# Side-chain replacements in a minibinder against a Vibrio hypothetical protein

The target is a hypothetical protein from Vibrio.

Target sequence: MTFHTTRGNTMSDRQSVFREILTSYHAYADEPEKQRVMAVQSALEIIKADVAASGERKVYNIEQNMDKLSEYADAIQEALKKY

Starting binder sequence: QSIRERLGEQYLFNRLREGLERTLGGMEVTDEFVAAARNWLLESLSDRDIAILAQRYLEEAAQ

Predicted complex (target, then binder):
Amino acid sequence: MTFHTTRGNTMSDRQSVFREILTSYHAYADEPEKQRVMAVQSALEIIKADVAASGERKVYNIEQNMDKLSEYADAIQEALKKY
Amino acid sequence: QSIRERLGEQYLFNRLREGLERTLGGMEVTDEFVAAARNWLLESLSDRDIAILAQRYLEEAAQ
């Protein structure tokens, strides 16, 4: 599967469904449940990066981060209100 | 796919479902959504990490 468009631009080789959904956040201002799902997807991307950096504690970090998922989603949505 | 891998991936699925259900409240959390989150996190995990997850599954089942 290719992440490049046919417009002749070279895109980053990294593409994530979760990141692409977040860039459309404000387009869904009339669908707050979808905005919540988008914030959760963004939080999961952050959690993946934290887990990748965790060395021997990856399993414990997954469990701890899932306990805080709602807090992360809240923080992301609060930040997005400014933009 | 080995039995150990299946247990580890199932444990991860279960933990993600619990967290997602808690976080998304009254919204439906589909198996497809949980599996996507699991697959996303699996990209950062080695075979050793999956073995640790499988061990946690067996420890939890023994309680």

All structures and changes in binding described here are computed predictions, not measurements.

1. With alanine in place of Thr23 in the binder's first helix, the variant scores above the starting design. Threonine's hydrogen bond to the backbone of target Ser70 disappears, but alanine still rests against target Leu69 and Ser70 and keeps the backbone hydrogen bond to Arg36. A smaller side chain may fit this spot more comfortably. The variant becomes the parent, the best design so far, on which further replacements are made.

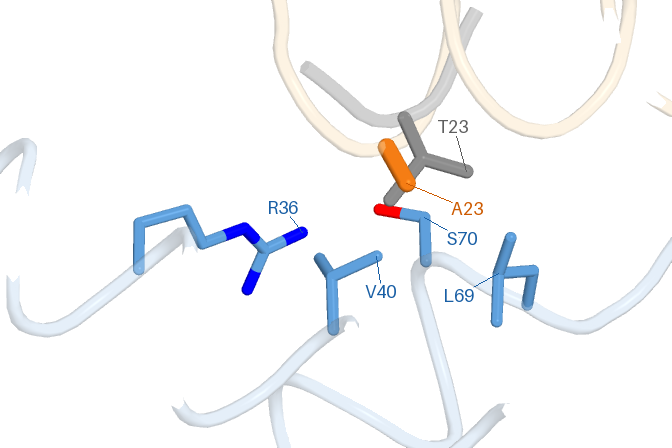
Binder Thr23 (gray) and its alanine replacement (orange), with target Arg36, Val40, Leu69 and Ser70 in blue. Only one of the repeated predictions is pictured each time, with dashes for its possible hydrogen bonds; the text counts only contacts that most of the models share.

2. Methionine in place of Phe33, in the second helix, leaves predicted binding about the same. Phenylalanine lies against target Thr2 and Phe3, whereas methionine finds no lasting partner, suggesting that these loop contacts contribute little. The parent keeps Phe33.

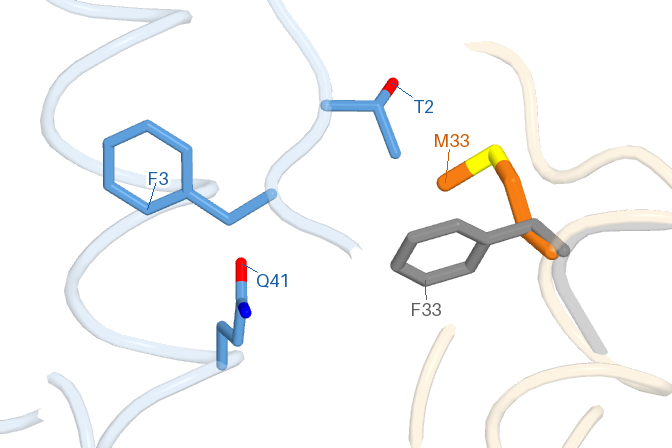
Methionine in place of Phe33, with target Thr2, Phe3 and Gln41.

3. Proline in place of Leu41, in the second helix, scores far below the parent. Leucine contacts target Lys48, but the proline variant cannot be placed reliably on the target. Proline lacks the backbone hydrogen that helical bonding requires, so it may disturb the helix as well as remove leucine's bulk.

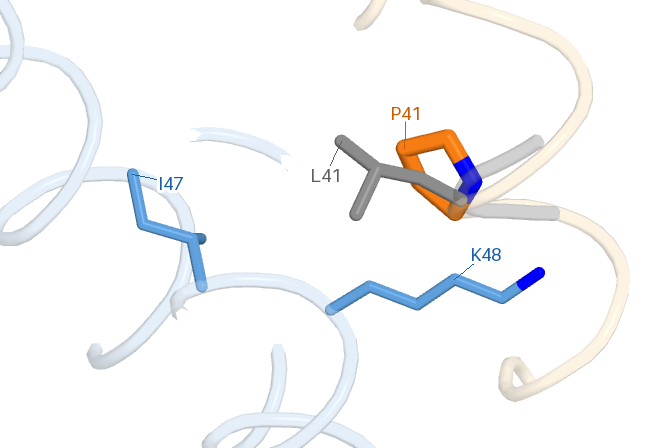
Proline in place of Leu41, with target Ile47 and Lys48.

4. Alanine in place of Leu53, in the third helix, makes predicted binding much stronger. Both residues touch target Val59, while elsewhere binder Tyr11 settles against target Glu63 and binder Phe33 leaves target Thr2. Trimming the side chain may relieve crowding, though the contacts do not explain so large a gain. This variant is the new parent.

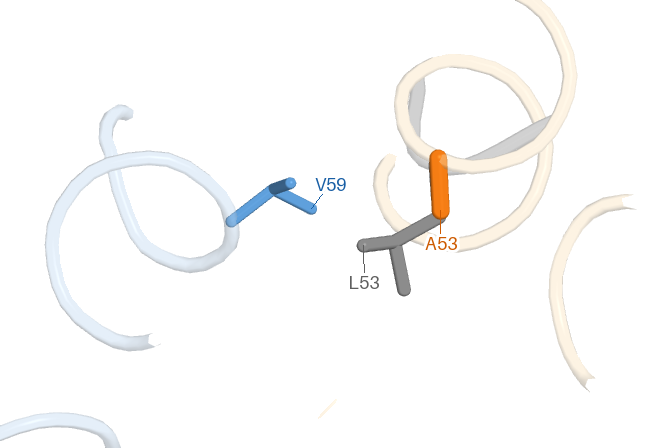
Alanine in place of Leu53, with target Val59.

5. With asparagine in place of Glu43, in the second helix, predicted binding is much weaker. Glutamate forms a salt bridge with target Lys48, which the shorter, neutral asparagine only grazes. Binder Ser44 also loses its backbone hydrogen bond to target Lys58. A new contact between binder Leu41 and target Ile62 apparently cannot offset these losses.

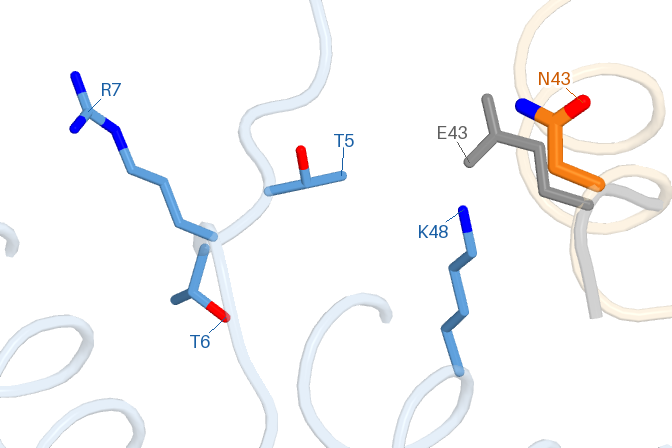
Asparagine in place of Glu43, with target Thr5, Thr6, Arg7 and Lys48.

6. Tyrosine in place of Glu43 scores below the parent. It leans on target Lys48, and binder Leu41 and Leu42 reach target Ile47 and Ile62, respectively, but the salt bridge and binder Ser44's hydrogen bond are again missing. Packing a ring against the lysine seems only a partial substitute for pairing with its charge, and Glu43 stays.

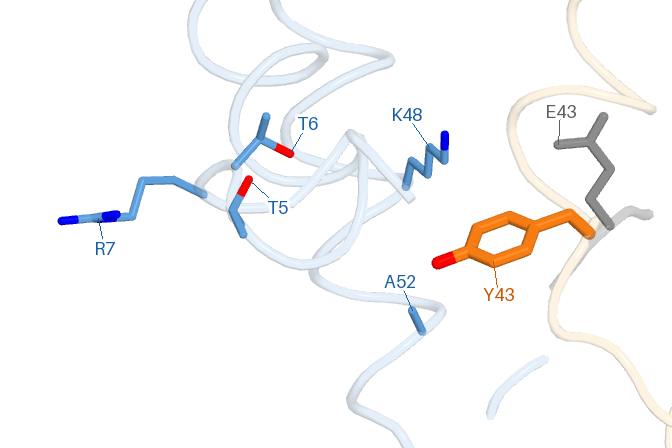
Tyrosine in place of Glu43, with target Arg7, Lys48 and Ala52.

7. Leucine in place of Phe33 gives much weaker predicted binding. Either side chain only brushes target Gln41, and the losses lie elsewhere: binder Leu24 parts from target Arg36, binder Ser44 from target Ala52, and binder Glu43's salt bridge breaks. Since flexible methionine is tolerated, albeit in an earlier parent, leucine's branched shape may alter how the binder's helices sit.

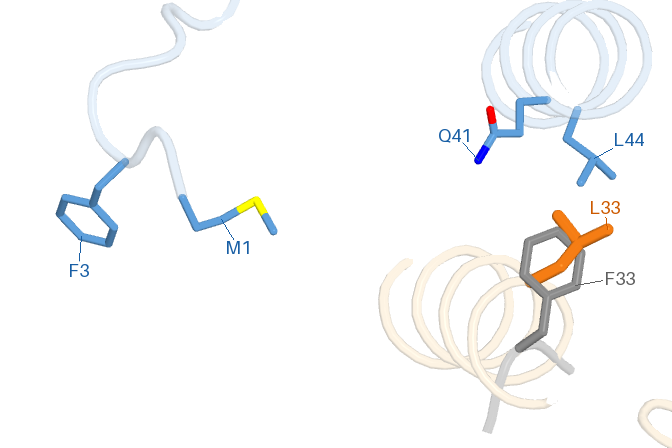
Leucine in place of Phe33, with target Met1, Phe3, Gln41 and Leu44.

8. Arginine in place of Ala23 puts the variant far below the parent. Alanine sits close to target Arg36, Leu69 and Ser70, whereas arginine yields no dependable model of the complex. A long side chain probably lacks room here, and its positive charge may also repel target Arg36.

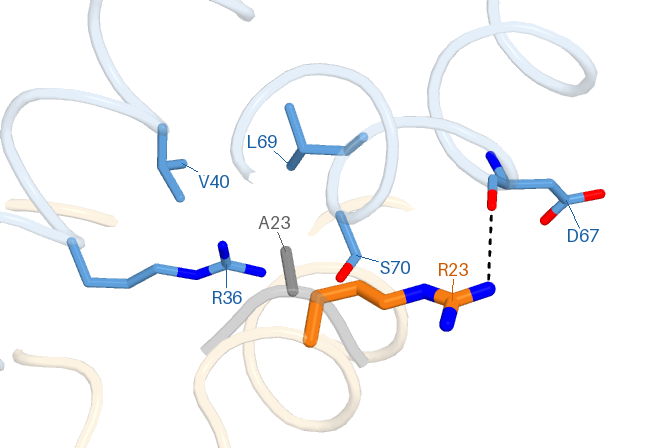
Arginine in place of Ala23, with target Arg36, Asp67, Leu69 and Ser70.

9. Valine in place of Trp40, in the second helix, weakens predicted binding. Tryptophan spans target Leu44, Glu45 and Lys48 and makes a backbone hydrogen bond to that lysine, while valine retains only the packing against Lys48. Binder Leu24's contact with target Arg36 and binder Ser44's hydrogen bond also go. Valine is probably too small to cover this surface.

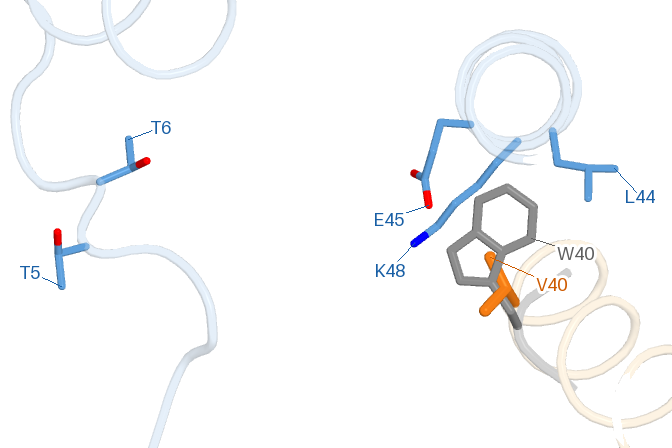
Valine in place of Trp40, with target Leu44, Glu45 and Lys48.

10. With glutamine in place of Ala23, the variant scores far below the parent. Alanine's fit against target Leu69 and Ser70 gives way to an uncertain binding arrangement. Because glutamine is neutral, size explains this position better than charge does: alanine leads threonine, and both long side chains fare badly.

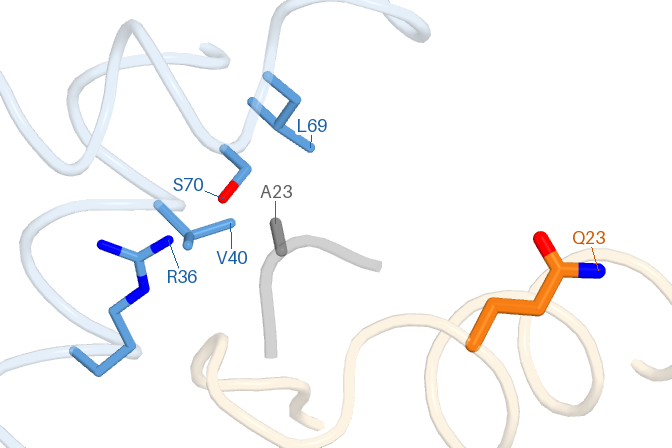
Glutamine in place of Ala23, overlaid on the parent's pose, with target Arg36, Val40, Leu69 and Ser70.

11. Glycine in place of Leu41 makes predicted binding much weaker. Leucine's contact with target Lys48 all but vanishes. Like proline, glycine both removes nonpolar bulk and suits helices poorly, so either effect could be responsible.

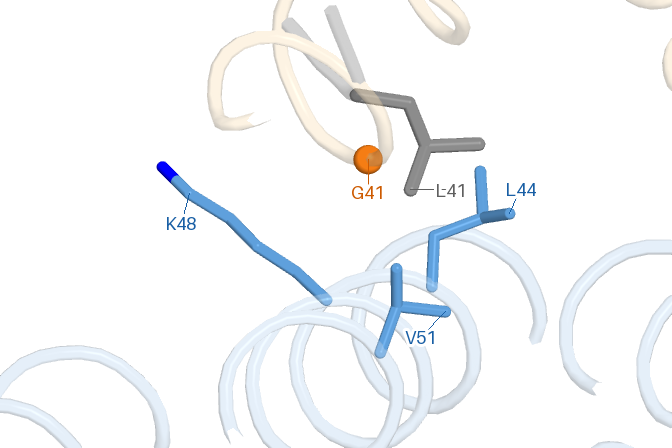
Glycine in place of Leu41, with target Leu44, Lys48 and Val51.

12. Phenylalanine in place of Leu12, in the first helix, scores far below the parent. The ring keeps leucine's contact with target Ile62 and adds target Val59, and binder Leu41 now reaches Ile62 too. These contacts do not explain the drop, although the rigid ring may strain the fit. Touching more of the target need not improve a design.

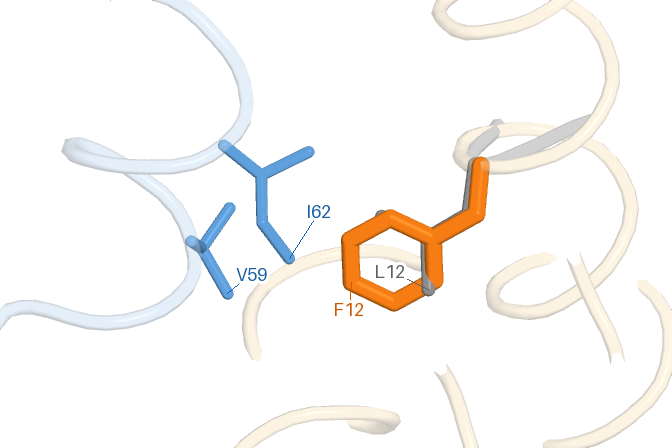
Phenylalanine in place of Leu12, with target Val59 and Ile62.

13. With valine in place of Leu20, in the first helix, predicted binding is weaker. Leucine nestles against target Leu69, whereas valine scarcely reaches it or target Leu44. Binder Trp40 also loses target Glu45, and binder Leu41 trades target Lys48 for Ile62. Leucine's extra length appears to matter on this nonpolar patch.

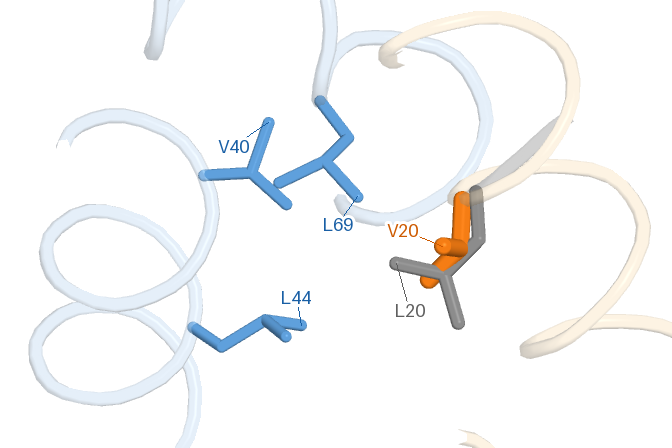
Valine in place of Leu20, with target Val40, Leu44 and Leu69.

14. Phenylalanine in place of Trp40 scores above the parent. It gives up target Leu44 and the backbone hydrogen bond to target Lys48 but still covers Glu45 and Lys48, and binder Glu43 now lies along the lysine as well as pairing with it. Taken with the valine result, this suggests that a compact aromatic ring supplies enough surface while leaving its neighbors room. The variant becomes the parent.

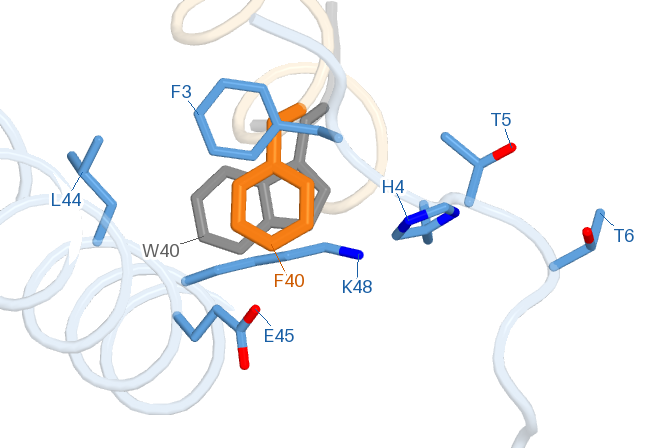
Phenylalanine in place of Trp40, with target Phe3, Leu44, Glu45 and Lys48.

15. Aspartate in place of Leu41 sharply weakens predicted binding. In this parent leucine touches target Lys48 and Ile62, and aspartate holds neither. The binder shifts, separating its Phe40 from target Glu45 and its Glu43 from target Lys48. Despite the nearby lysine, the position seems to call for nonpolar bulk rather than negative charge.

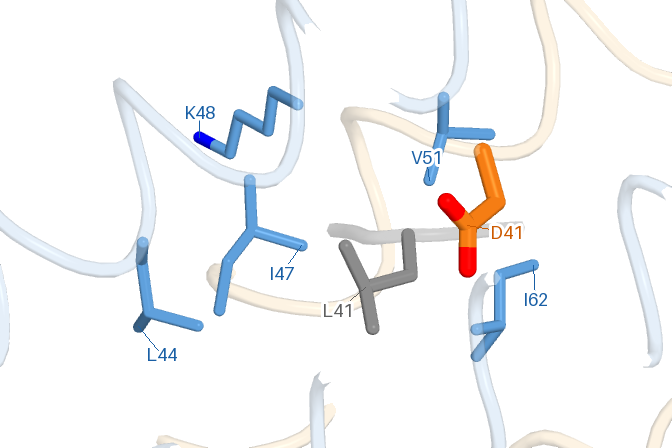
Aspartate in place of Leu41, with target Ile47, Lys48, Val51 and Ile62.

16. Methionine in place of Leu16, in the first helix, scores about level with the parent. Both side chains meet target Met66, and their similar size and nonpolar character probably let them do the same job. Leu16 is retained.

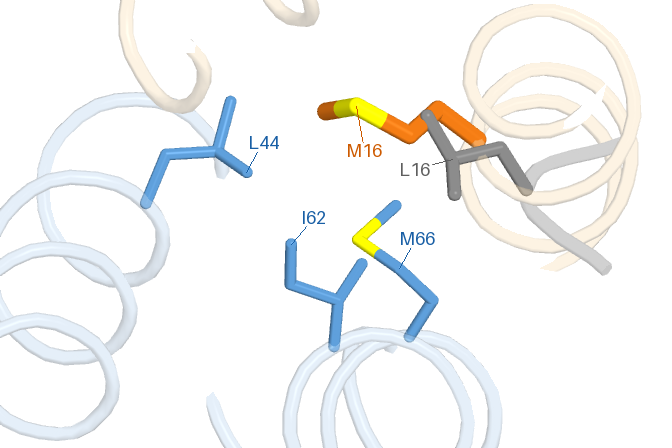
Methionine in place of Leu16, with target Leu44, Ile62 and Met66.

17. With lysine in place of Arg48, in the binder's third helix, predicted binding is essentially unchanged. Each is positively charged and makes only glancing contact with target Glu56, so there seems little to gain or lose. The parent keeps Arg48.

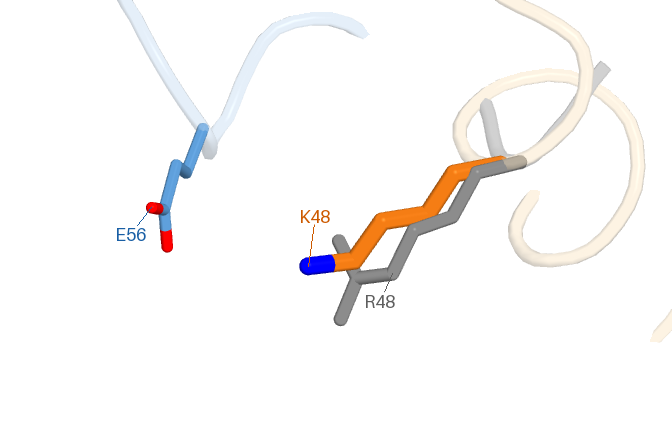
Lysine in place of Arg48, with target Glu56.

The best design overall is variant 14, which carries alanine in place of Thr23, alanine in place of Leu53 and phenylalanine in place of Trp40. It scores far above the starting design, and its interface is predicted with confidence.

Final binder sequence: QSIRERLGEQYLFNRLREGLERALGGMEVTDEFVAAARNFLLESLSDRDIAIAAQRYLEEAAQ

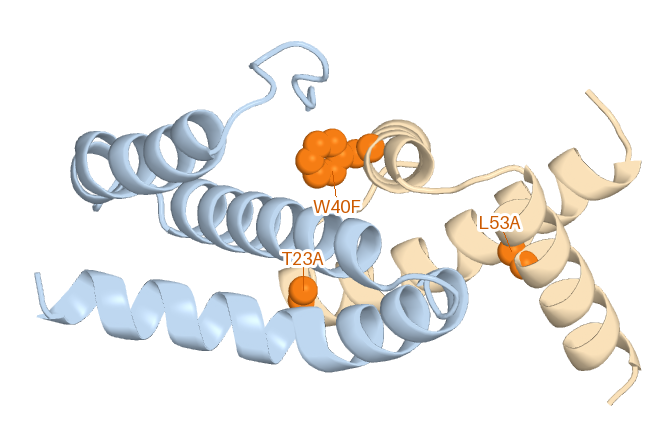
The final complex, with the target pale blue, the binder pale orange and the side chains that differ from the start as orange spheres.

Against this target, the predictions favor a nonpolar face with closely matched side-chain sizes. On the binder's first helix, that means leucine at 12 against target Ile62, leucine or methionine at 16 against target Met66, leucine at 20 against target Leu69, and a small alanine at 23 beside target Leu69 and Ser70. The second helix does best surrounding target Lys48 with phenylalanine at 40, leucine at 41 and a negatively charged glutamate at 43. On the third, alanine at 53 suits target Val59, while binder position 48 accepts either arginine or lysine.

The predictions disfavor long side chains at binder position 23, phenylalanine at 12, valine at 20 or 40, loss of the charge at 43, and proline, glycine or aspartate at 41. Even lightly contacting positions deserve care: binder position 33 tolerates phenylalanine or methionine, yet leucine there makes predicted binding much weaker.